# Substitutions in a nanobody against a DUF3291 protein

The target is a DUF3291 domain-containing protein from Bacteroidota.

Target sequence: MIISTTELRVKDLLQLPLFFRLSKASVEQARRAPGNLQVSVRGTLLSGMTLTAWKDEASMMAYRNSGAHAEAMRNLKKVTRRYRTIWYEADGIPNWKEARQKLLQKPFREF

Starting nanobody, numbered sequentially: QVQLQESGGGLVQAGGSLRLSCATSTHLSGSYILAWFRQAPGKEREFVAVLLWRDDRTDYANSVKNRFTISRDNAKNTVYLQMNSLKPEDTAVYYCAAFNINGGWVSFDEFFNWGQGTQVTVSS

Predicted starting complex, target first:
Amino acid sequence: MIISTTELRVKDLLQLPLFFRLSKASVEQARRAPGNLQVSVRGTLLSGMTLTAWKDEASMMAYRNSGAHAEAMRNLKKVTRRYRTIWYEADGIPNWKEARQKLLQKPFREF
Amino acid sequence: QVQLQESGGGLVQAGGSLRLSCATSTHLSGSYILAWFRQAPGKEREFVAVLLWRDDRTDYANSVKNRFTISRDNAKNTVYLQMNSLKPEDTAVYYCAAFNINGGWVSFDEFFNWGQGTQVTVSS
Repeated sequence: MIISTTELRVKDLLQLPLFFRLSKASVEQARRAPGNLQVSVRGTLLSGMTLTAWKDEASMMAYRNSGAHAEAMRNLKKVTRRYRTIWYEADGIPNWKEARQKLLQKPFREF
Repeated sequence: QVQLQESGGGLVQAGGSLRLSCATSTHLSGSYILAWFRQAPGKEREFVAVLLWRDDRTDYANSVKNRFTISRDNAKNTVYLQMNSLKPEDTAVYYCAAFNINGGWVSFDEFFNWGQGTQVTVSS
């Protein structure tokens, strides 16, 4: 299976309404997407992490490149101060500690 | 638990203007974020504008930027949306929304207390 994990920081309280709307739409799309095995989110007021699990890379990329998630990516610079993401092949779904350890291999992109 | 009541919707010709009002049930503290959303038939609710109660900072969706203005009257416990240069694609139910950053979170997708909405219809 493919695990995709993202960590991000929202720019400011001003971006929270747009961020929450985009995030809700992206999560709903992922839960209904062909090949999705799991969607998990966690966060504080301005910081968040997502974990999605997929049958294969093609299923994950089809989700990422369409619909509400594609709209979220077009708004990334507007709502996000920094983010990092990783995807990798795994035999099972990691816990949040394991998922964060994988993310430490990637630098943040700053805006 | 703040309650919100929108008003000022109606039918208007393209190019026209409307001002929406959102009355709040209580005086708002500086920890509140106020926003307008809209929902056209068969579409998801979309962000329109936001105002931070503490310092009046604002932002807008690109589709309404330079045409719509969010503002407030603290003494009247009211938030406004001035809509100018209206287009048929602005036709929607408009919702006022409030979020208190010091309040408890309900869930990821239920951060806002919502009003009942007011219909705006823009004819060509």

All structures and binding effects described here are computed predictions, not measurements.

## Phe108Tyr/Phe111Gly

For the Phe108Tyr/Phe111Gly variant, the predicted affinity declines. In the starting design, these CDR3 rings lie against a target helix, Phe108 at Ser23 and Phe111 at Phe20. Tyrosine adds a hydroxyl and glycine removes a side chain. Either could disturb the packing, but the variant cannot be placed reliably. The starting design remains the baseline.

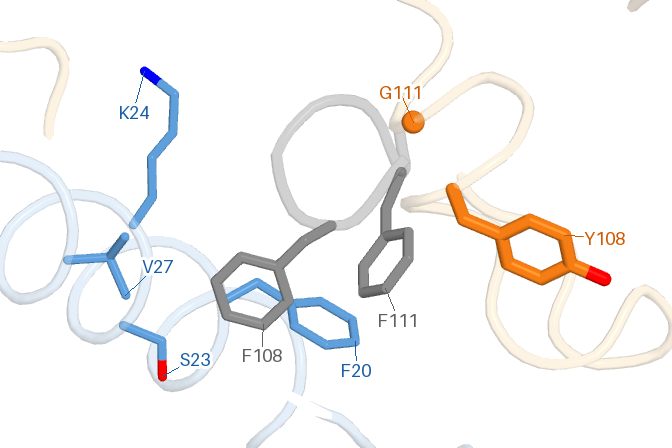
Phe108Tyr/Phe111Gly overlaid on the earlier pose near Phe20, Ser23, Lys24 and Val27, with old side chains gray, new ones orange and target residues blue. Dashes in these pictures mark polar contacts in a single prediction; the description keeps to bonds found in a majority of the models.

## Leu52Phe/Asp109Gln

Once Leu52Phe/Asp109Gln is introduced, the binder is predicted to hold the target more loosely. CDR2 Leu52 rests on target Leu13 and Leu14, while CDR3 Asp109 sits near the like charge of target Glu28. Glutamine should ease that repulsion, whereas phenylalanine may crowd the leucines. The resulting pose is too uncertain to check either idea.

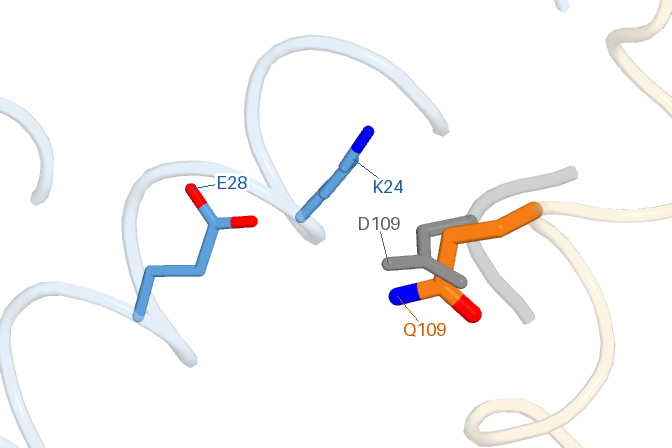
Asp109Gln with target Lys24 and Glu28.

## Arg57Ser/Asp109Tyr

After Arg57Ser/Asp109Tyr, the computed affinity is much lower, and no dependable pose emerges. Serine cannot keep the salt bridge from CDR2 Arg57 to target Asp12, and tyrosine puts a bulky ring in place of Asp109. Neither pair that neutralizes position 109 helps, although the accompanying substitutions could be responsible.

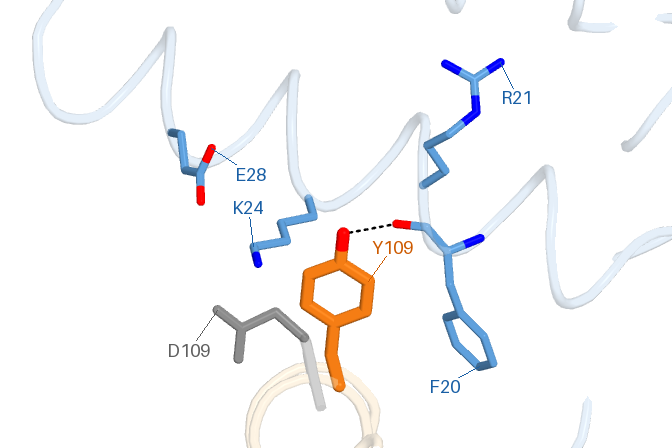
Asp109Tyr with target Phe20, Arg21, Lys24 and Glu28.

## Asn102Arg/Gly104Arg

For the Asn102Arg/Gly104Arg variant, the predicted affinity improves, making it the new baseline. Neither CDR3 position touches the target consistently before or after, so contacts do not explain the gain. Added positive charge or a less flexible loop might contribute.

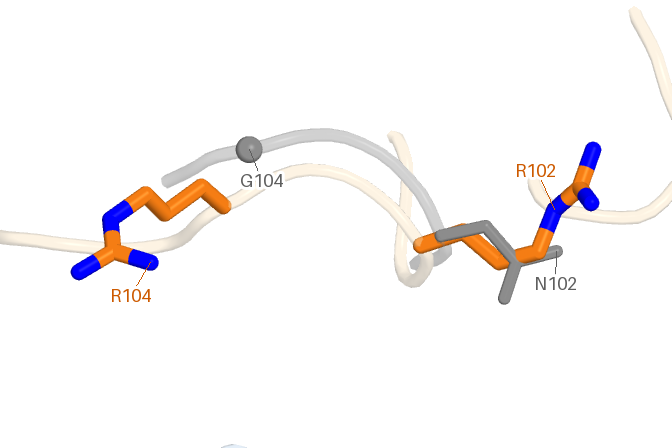
Asn102Arg/Gly104Arg, with no target residue close enough to draw.

## Ile101Leu/Phe111Ala

With Ile101Leu/Phe111Ala in place, the modelled binder holds the target less tightly. Leu101 keeps the isoleucine's contacts with target Leu13 and Leu45, and Ala111 still reaches target Phe20. Elsewhere, binder Asp59 gains a hydrogen bond to target Gln15 and binder Phe99 meets target Leu16, but the Arg57 salt bridge and binder Trp105's packing on target Thr44 disappear. The exchange apparently does not pay.

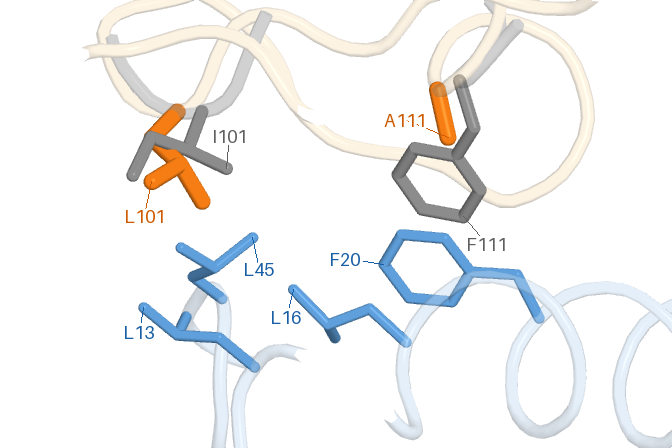
Ile101Leu/Phe111Ala with target Leu13, Leu16, Phe20 and Leu45.

## Leu52Gln/Phe111Trp

After Leu52Gln/Phe111Trp, the predicted affinity is far lower. Trp111 preserves the contact with target Phe20, but Gln52 only grazes target Leu13 and Leu14, where leucine packed. A polar amide is a plausible mismatch for this hydrophobic patch, though the larger ring at 111 may also carry a cost.

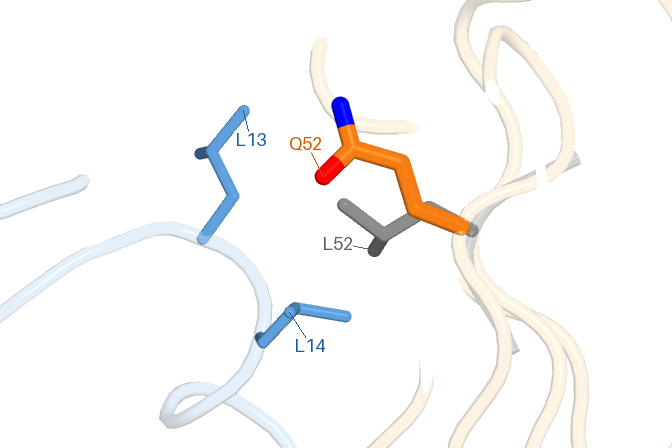
Leu52Gln with target Leu13 and Leu14.

## Ile33Leu/Phe111Ala

For the Ile33Leu/Phe111Ala variant, the computed affinity declines sharply. In the baseline, CDR1 Ile33 lightly brushes target Leu13, Leu16 and Pro17, and Phe111 covers target Phe20. One substitution moves a branch point and the other removes a ring. Without a trustworthy pose, the loss cannot be traced to either.

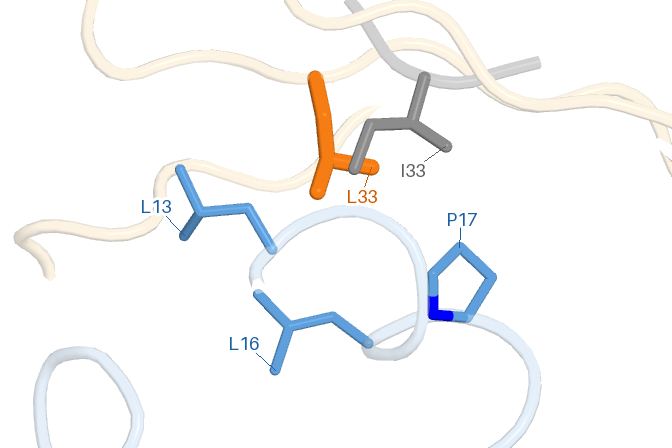
Ile33Leu with target Leu13, Leu16 and Pro17.

## Val106Asp/Phe111Ser

Once Val106Asp/Phe111Ser is introduced, the binder is predicted to bind more tightly, and this becomes the baseline. CDR3 Val106 had no lasting contact, whereas Asp106 just reaches Val41 and Arg42 on a target strand, where its negative charge may complement the arginine. Ser111 still meets target Phe20, so that contact does not require a ring.

The rest of the interface adjusts. Binder Asp59 hydrogen-bonds to target Gln15 and binder Phe99 settles on target Leu16, while binder Ala35, Phe47 and Val50 leave target Pro17. Framework Arg45 also approaches the like-charged target Arg21. The Asp59 and Phe99 contacts appeared with Ile101Leu/Phe111Ala too, so they are unlikely to explain the gain alone.

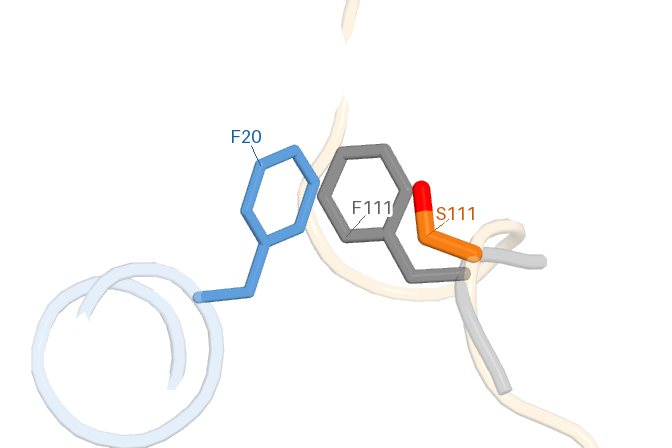
Phe111Ser with target Phe20.

## Trp105Tyr/Phe108Ser

After Trp105Tyr/Phe108Ser, the predicted affinity is much lower, and the binder's placement becomes uncertain. Both original CDR3 residues are extensively engaged in the baseline. Trp105 packs against target Phe19, Phe20, Arg42, Gly43 and Gly48, pairs its backbone with that of Gly43, and hydrogen-bonds to the backbone of target Leu45. Phe108 spans target Phe19, Phe20, Ser23, Lys24, Val27 and Val41.

Together the rings bridge the target's helix and strands. Tyrosine has a smaller ring and a differently placed donor, and serine offers little nonpolar surface, so the pair probably underfills the site.

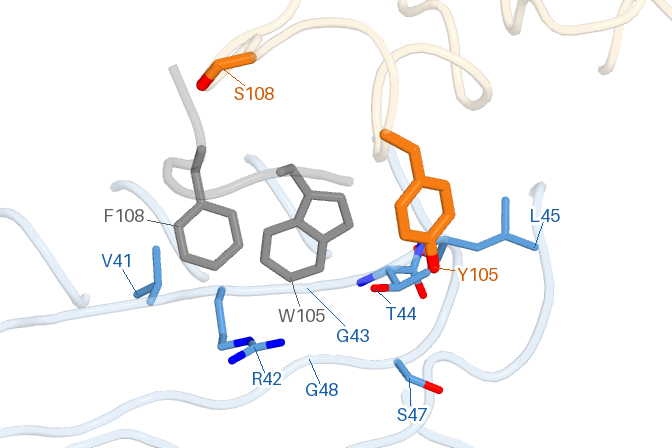
Trp105Tyr/Phe108Ser overlaid on the earlier pose, along the target stretch from Val41 to Gly48.

## Val50Leu/Trp105Glu

For the Val50Leu/Trp105Glu variant, the modelled affinity falls steeply, with no reliable pose. Leucine enlarges the CDR2 side chain resting on target Leu14. Glutamate puts a charge beside target Phe19 and Phe20 and lacks tryptophan's side-chain hydrogen-bond donor. It is the likelier culprit, though it is not tested alone.

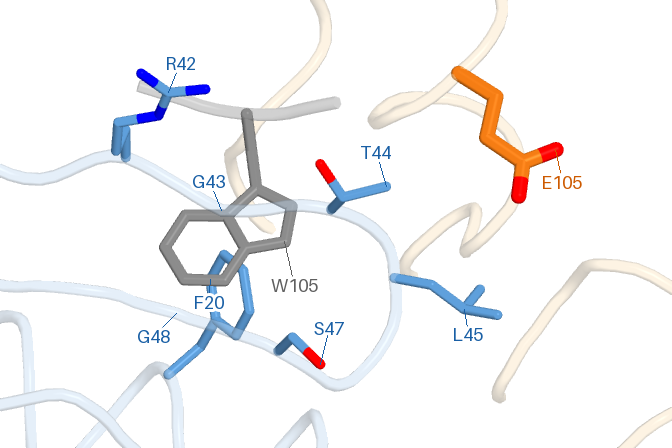
Trp105Glu overlaid on the earlier pose near target Phe20, Arg42, Gly43 and Leu45.

## Ser111Ala/Phe112Asn

With Ser111Ala/Phe112Asn, the binder is expected to bind far more loosely. These CDR3 positions both lose their hold: Ser111 touched target Phe20, and Phe112 lay against target Pro17 and Arg21. Binder Phe99 and Ile101 also leave target Leu16, and the Arg57 salt bridge breaks. Binder Ala35 and Val50 return to Pro17, and Ile101 to target Leu45, apparently without compensating. Asparagine probably cannot replace a ring's broad contact with proline and the arginine chain.

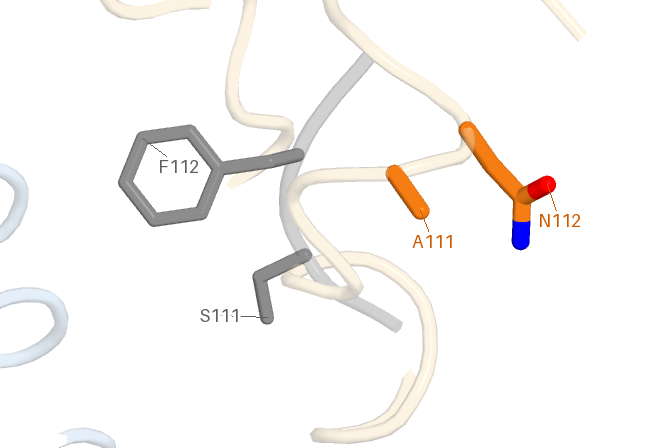
Ser111Ala/Phe112Asn with the old binder overlaid on the new pose and no target residue near enough to draw.

## Thr58Val/Phe108Thr

After Thr58Val/Phe108Thr, the computed affinity is far lower and the pose is unresolved. CDR2 Thr58 only skims target Leu14, and valine is similar in shape. The greater change is at 108, where a short polar side chain seems unable to span the target surface from Phe19 to Val41.

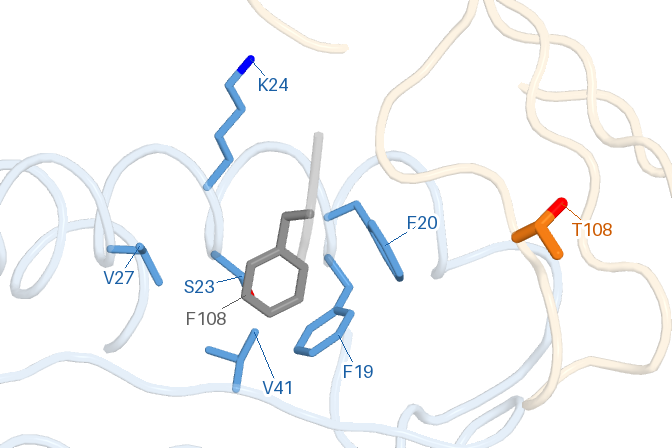
Phe108Thr overlaid on the earlier pose among target Phe19, Phe20, Ser23, Lys24, Val27 and Val41.

## Ile33Leu/Asp56Gly

For the Ile33Leu/Asp56Gly variant, the predicted affinity improves, and the pair is carried forward. Ile33 packed only against target Pro17, whereas Leu33 also reaches target Leu13 and Leu14. CDR2 position 56 makes no stable contact as either residue. Binder Asp59 now lies against Leu14, while binder Arg57 gives up both that leucine and its salt bridge to target Asp12, which therefore looks dispensable.

Broader hydrophobic coverage may explain the gain, but glycine could also relax CDR2. Ile33Leu accompanied a large predicted loss when paired with Phe111Ala on an earlier baseline, so context matters.

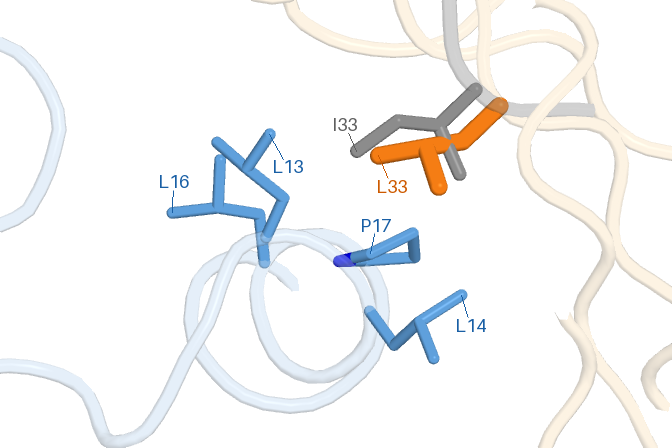
Ile33Leu with target Leu13, Leu14, Leu16 and Pro17.

## Gly30Ser/Ser111Ala

Once Gly30Ser/Ser111Ala is introduced, predicted binding is much weaker. CDR1 position 30 stays clear of the target, and Ala111 keeps serine's contact with target Phe20, so the local contacts explain little. However, binder Leu33 trades target Leu13, Leu14 and Pro17 for Leu16, while framework Phe37 and Phe47 move onto Pro17. Losing glycine's flexibility or serine's hydroxyl may alter how the loops sit.

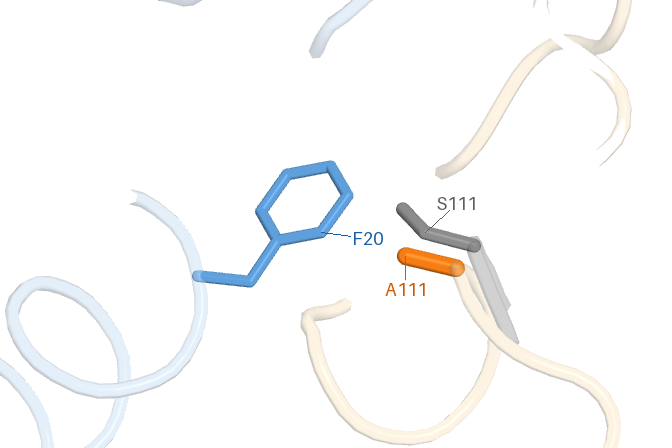
Ser111Ala near target Phe20, with the old binder overlaid on the new pose.

## Thr58Ala/Arg104Tyr

After Thr58Ala/Arg104Tyr, the modelled affinity is far lower. Locally the change looks attractive. Arg104 sat near the like-charged target Arg42, whereas Tyr104 packs against target Phe20 and hydrogen-bonds to Ser23 and the backbones of Phe20 and Lys24. Position 58 merely moves its glancing contact from target Leu14 to Leu13.

But the whole binder shifts. Its Leu33 leaves target Leu14 and Pro17, and its Phe37 leaves target Arg21. The new contacts seem to come at the expense of a better overall fit.

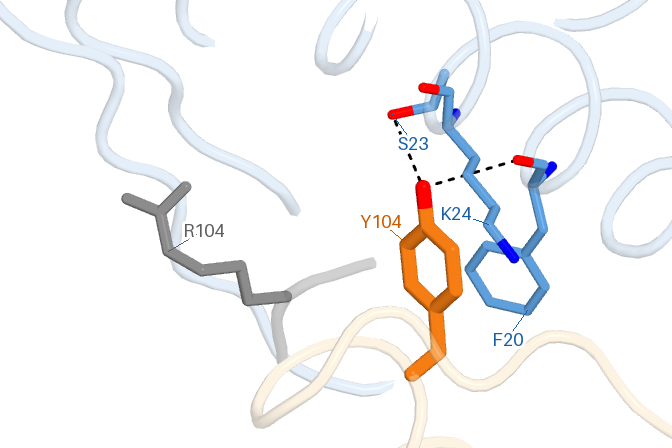
Arg104Tyr near target Phe20, Ser23 and Lys24, with the old binder overlaid on the new pose.

## Leu33Phe/Trp105Glu

For the Leu33Phe/Trp105Glu variant, the predicted affinity drops heavily, and no credible pose remains. Phenylalanine may be too large for leucine's place against target Leu13, Leu14 and Pro17. Glutamate at 105 again accompanies a large loss, now with a different partner, strengthening the inference that the tryptophan's packing and hydrogen bonding matter.

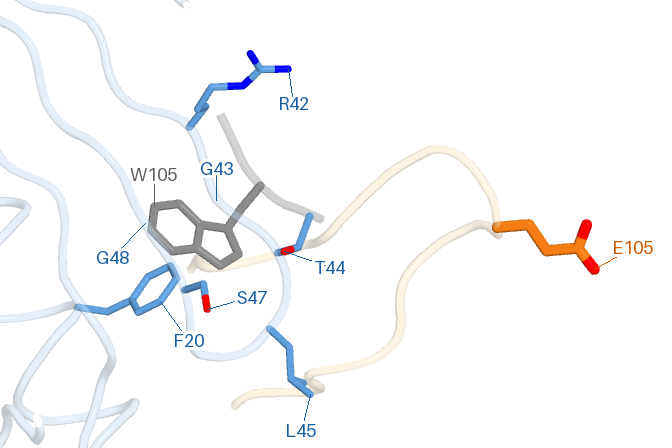
Trp105Glu overlaid on the earlier pose beside target Phe20, Gly43, Leu45 and Gly48.

## Trp105Leu/Phe108Ile

With Trp105Leu/Phe108Ile, the binder is predicted to bind far more loosely and cannot be positioned with confidence. Both replacements are nonpolar, yet neither offers a broad, flat face to target Phe19 and Phe20, and leucine's side chain cannot hydrogen-bond to the backbone of target Leu45. Hydrophobicity alone appears insufficient for this pair.

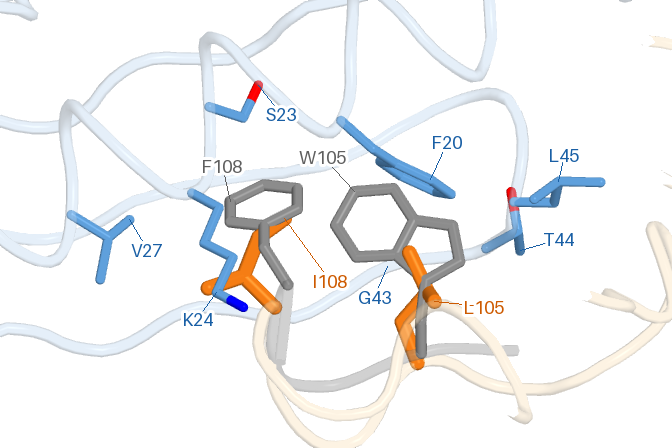
Trp105Leu/Phe108Ile with target Phe20, Ser23, Lys24, Val27, Gly43, Thr44 and Leu45.

## Phe99Trp/Phe108Asp

After Phe99Trp/Phe108Asp, the computed affinity is much lower. In CDR3, Trp99 retains target Leu16 and Phe20 but loses Pro17. Asp108 forms a salt bridge with target Arg31 in place of all the phenylalanine's packing, and binder Leu33 again slips from target Leu13, Leu14 and Pro17 to Leu16. An ion pair is probably poor compensation for so much nonpolar contact.

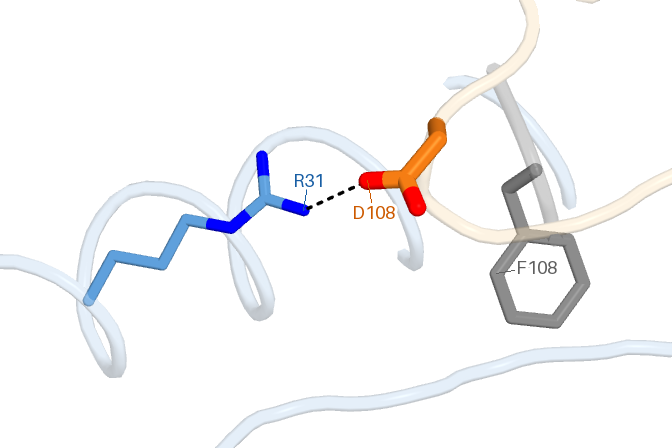
Phe108Asp near target Arg31, with the old binder overlaid on the new pose.

## Arg54Ser/Arg104Gly

For the Arg54Ser/Arg104Gly variant, the predicted affinity declines sharply. CDR2 position 54 loses its faint contact with target Leu13, and Gly104 only brushes target Phe20. The like-charge pairing with target Arg42 is gone, but the pose shifts: binder Phe37 leaves target Arg21 and binder Phe47 leaves target Leu18, while Trp105 picks up target Thr44 and Ser47. Both pairs that replace Arg104 move the binder, suggesting that this arginine helps maintain the pose.

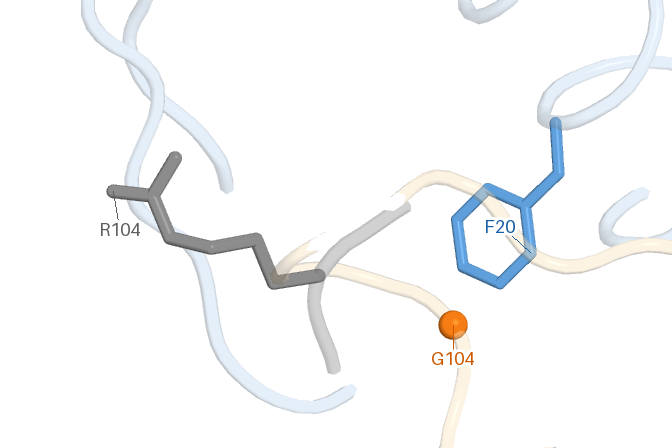
Arg104Gly near target Phe20, with the old binder overlaid on the new pose.

## Ile33Leu/Asp56Gly/Asn102Arg/Gly104Arg/Val106Asp/Phe111Ser

The best design combines the three retained pairs. Its predicted binding is far better than that of the starting nanobody, and its interface is modelled with confidence.

Final sequence: QVQLQESGGGLVQAGGSLRLSCATSTHLSGSYLLAWFRQAPGKEREFVAVLLWRDGRTDYANSVKNRFTISRDNAKNTVYLQMNSLKPEDTAVYYCAAFNIRGRWDSFDESFNWGQGTQVTVSS

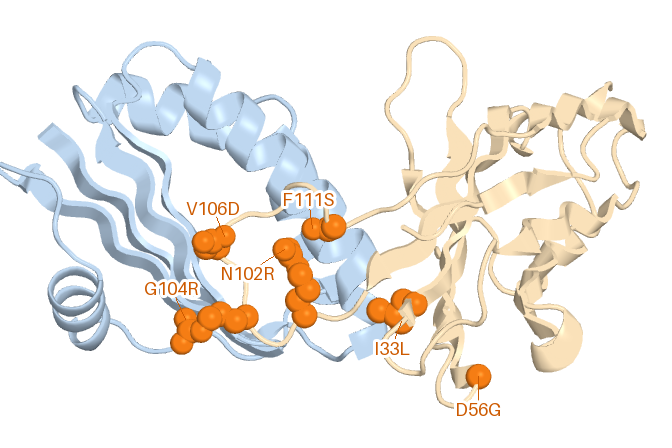
The final complex, with the target pale blue, the binder pale orange and side chains that differ from the start as orange spheres.

## What the predictions favor for this target

The predictions favor large aromatics at binder positions 105 and 108, around target Phe19 and Phe20. Tryptophan at 105 also hydrogen-bonds along the target backbone at Gly43 and Leu45, while phenylalanine at 108 extends to target Val27 and Val41. Every variant that changes either ring loses predicted affinity, although each carries a second substitution.

The target's Leu13, Leu14, Leu16 and Pro17 suit nonpolar partners, supplied by binder Leu33, Val50, Phe99 and Ile101. Binder Phe112 covers target Pro17 and joins framework Phe37 and Trp114 against target Arg21. Around this core, binder Asp59 hydrogen-bonds to target Gln15 and pairs with Lys78, and binder Asp109 pairs with target Lys24. Binder Gly56, Arg102, Arg104, Asp106 and Ser111 are worth keeping, though their separate contributions are unresolved.

The predictions argue against shrinking or charging the central aromatics, placing amides at binder positions 52 or 112, and using alanine at 111. They also show no benefit from the variants that remove the like-charge pairings at 104 or 109, or that gain an attractive polar contact at the cost of established packing.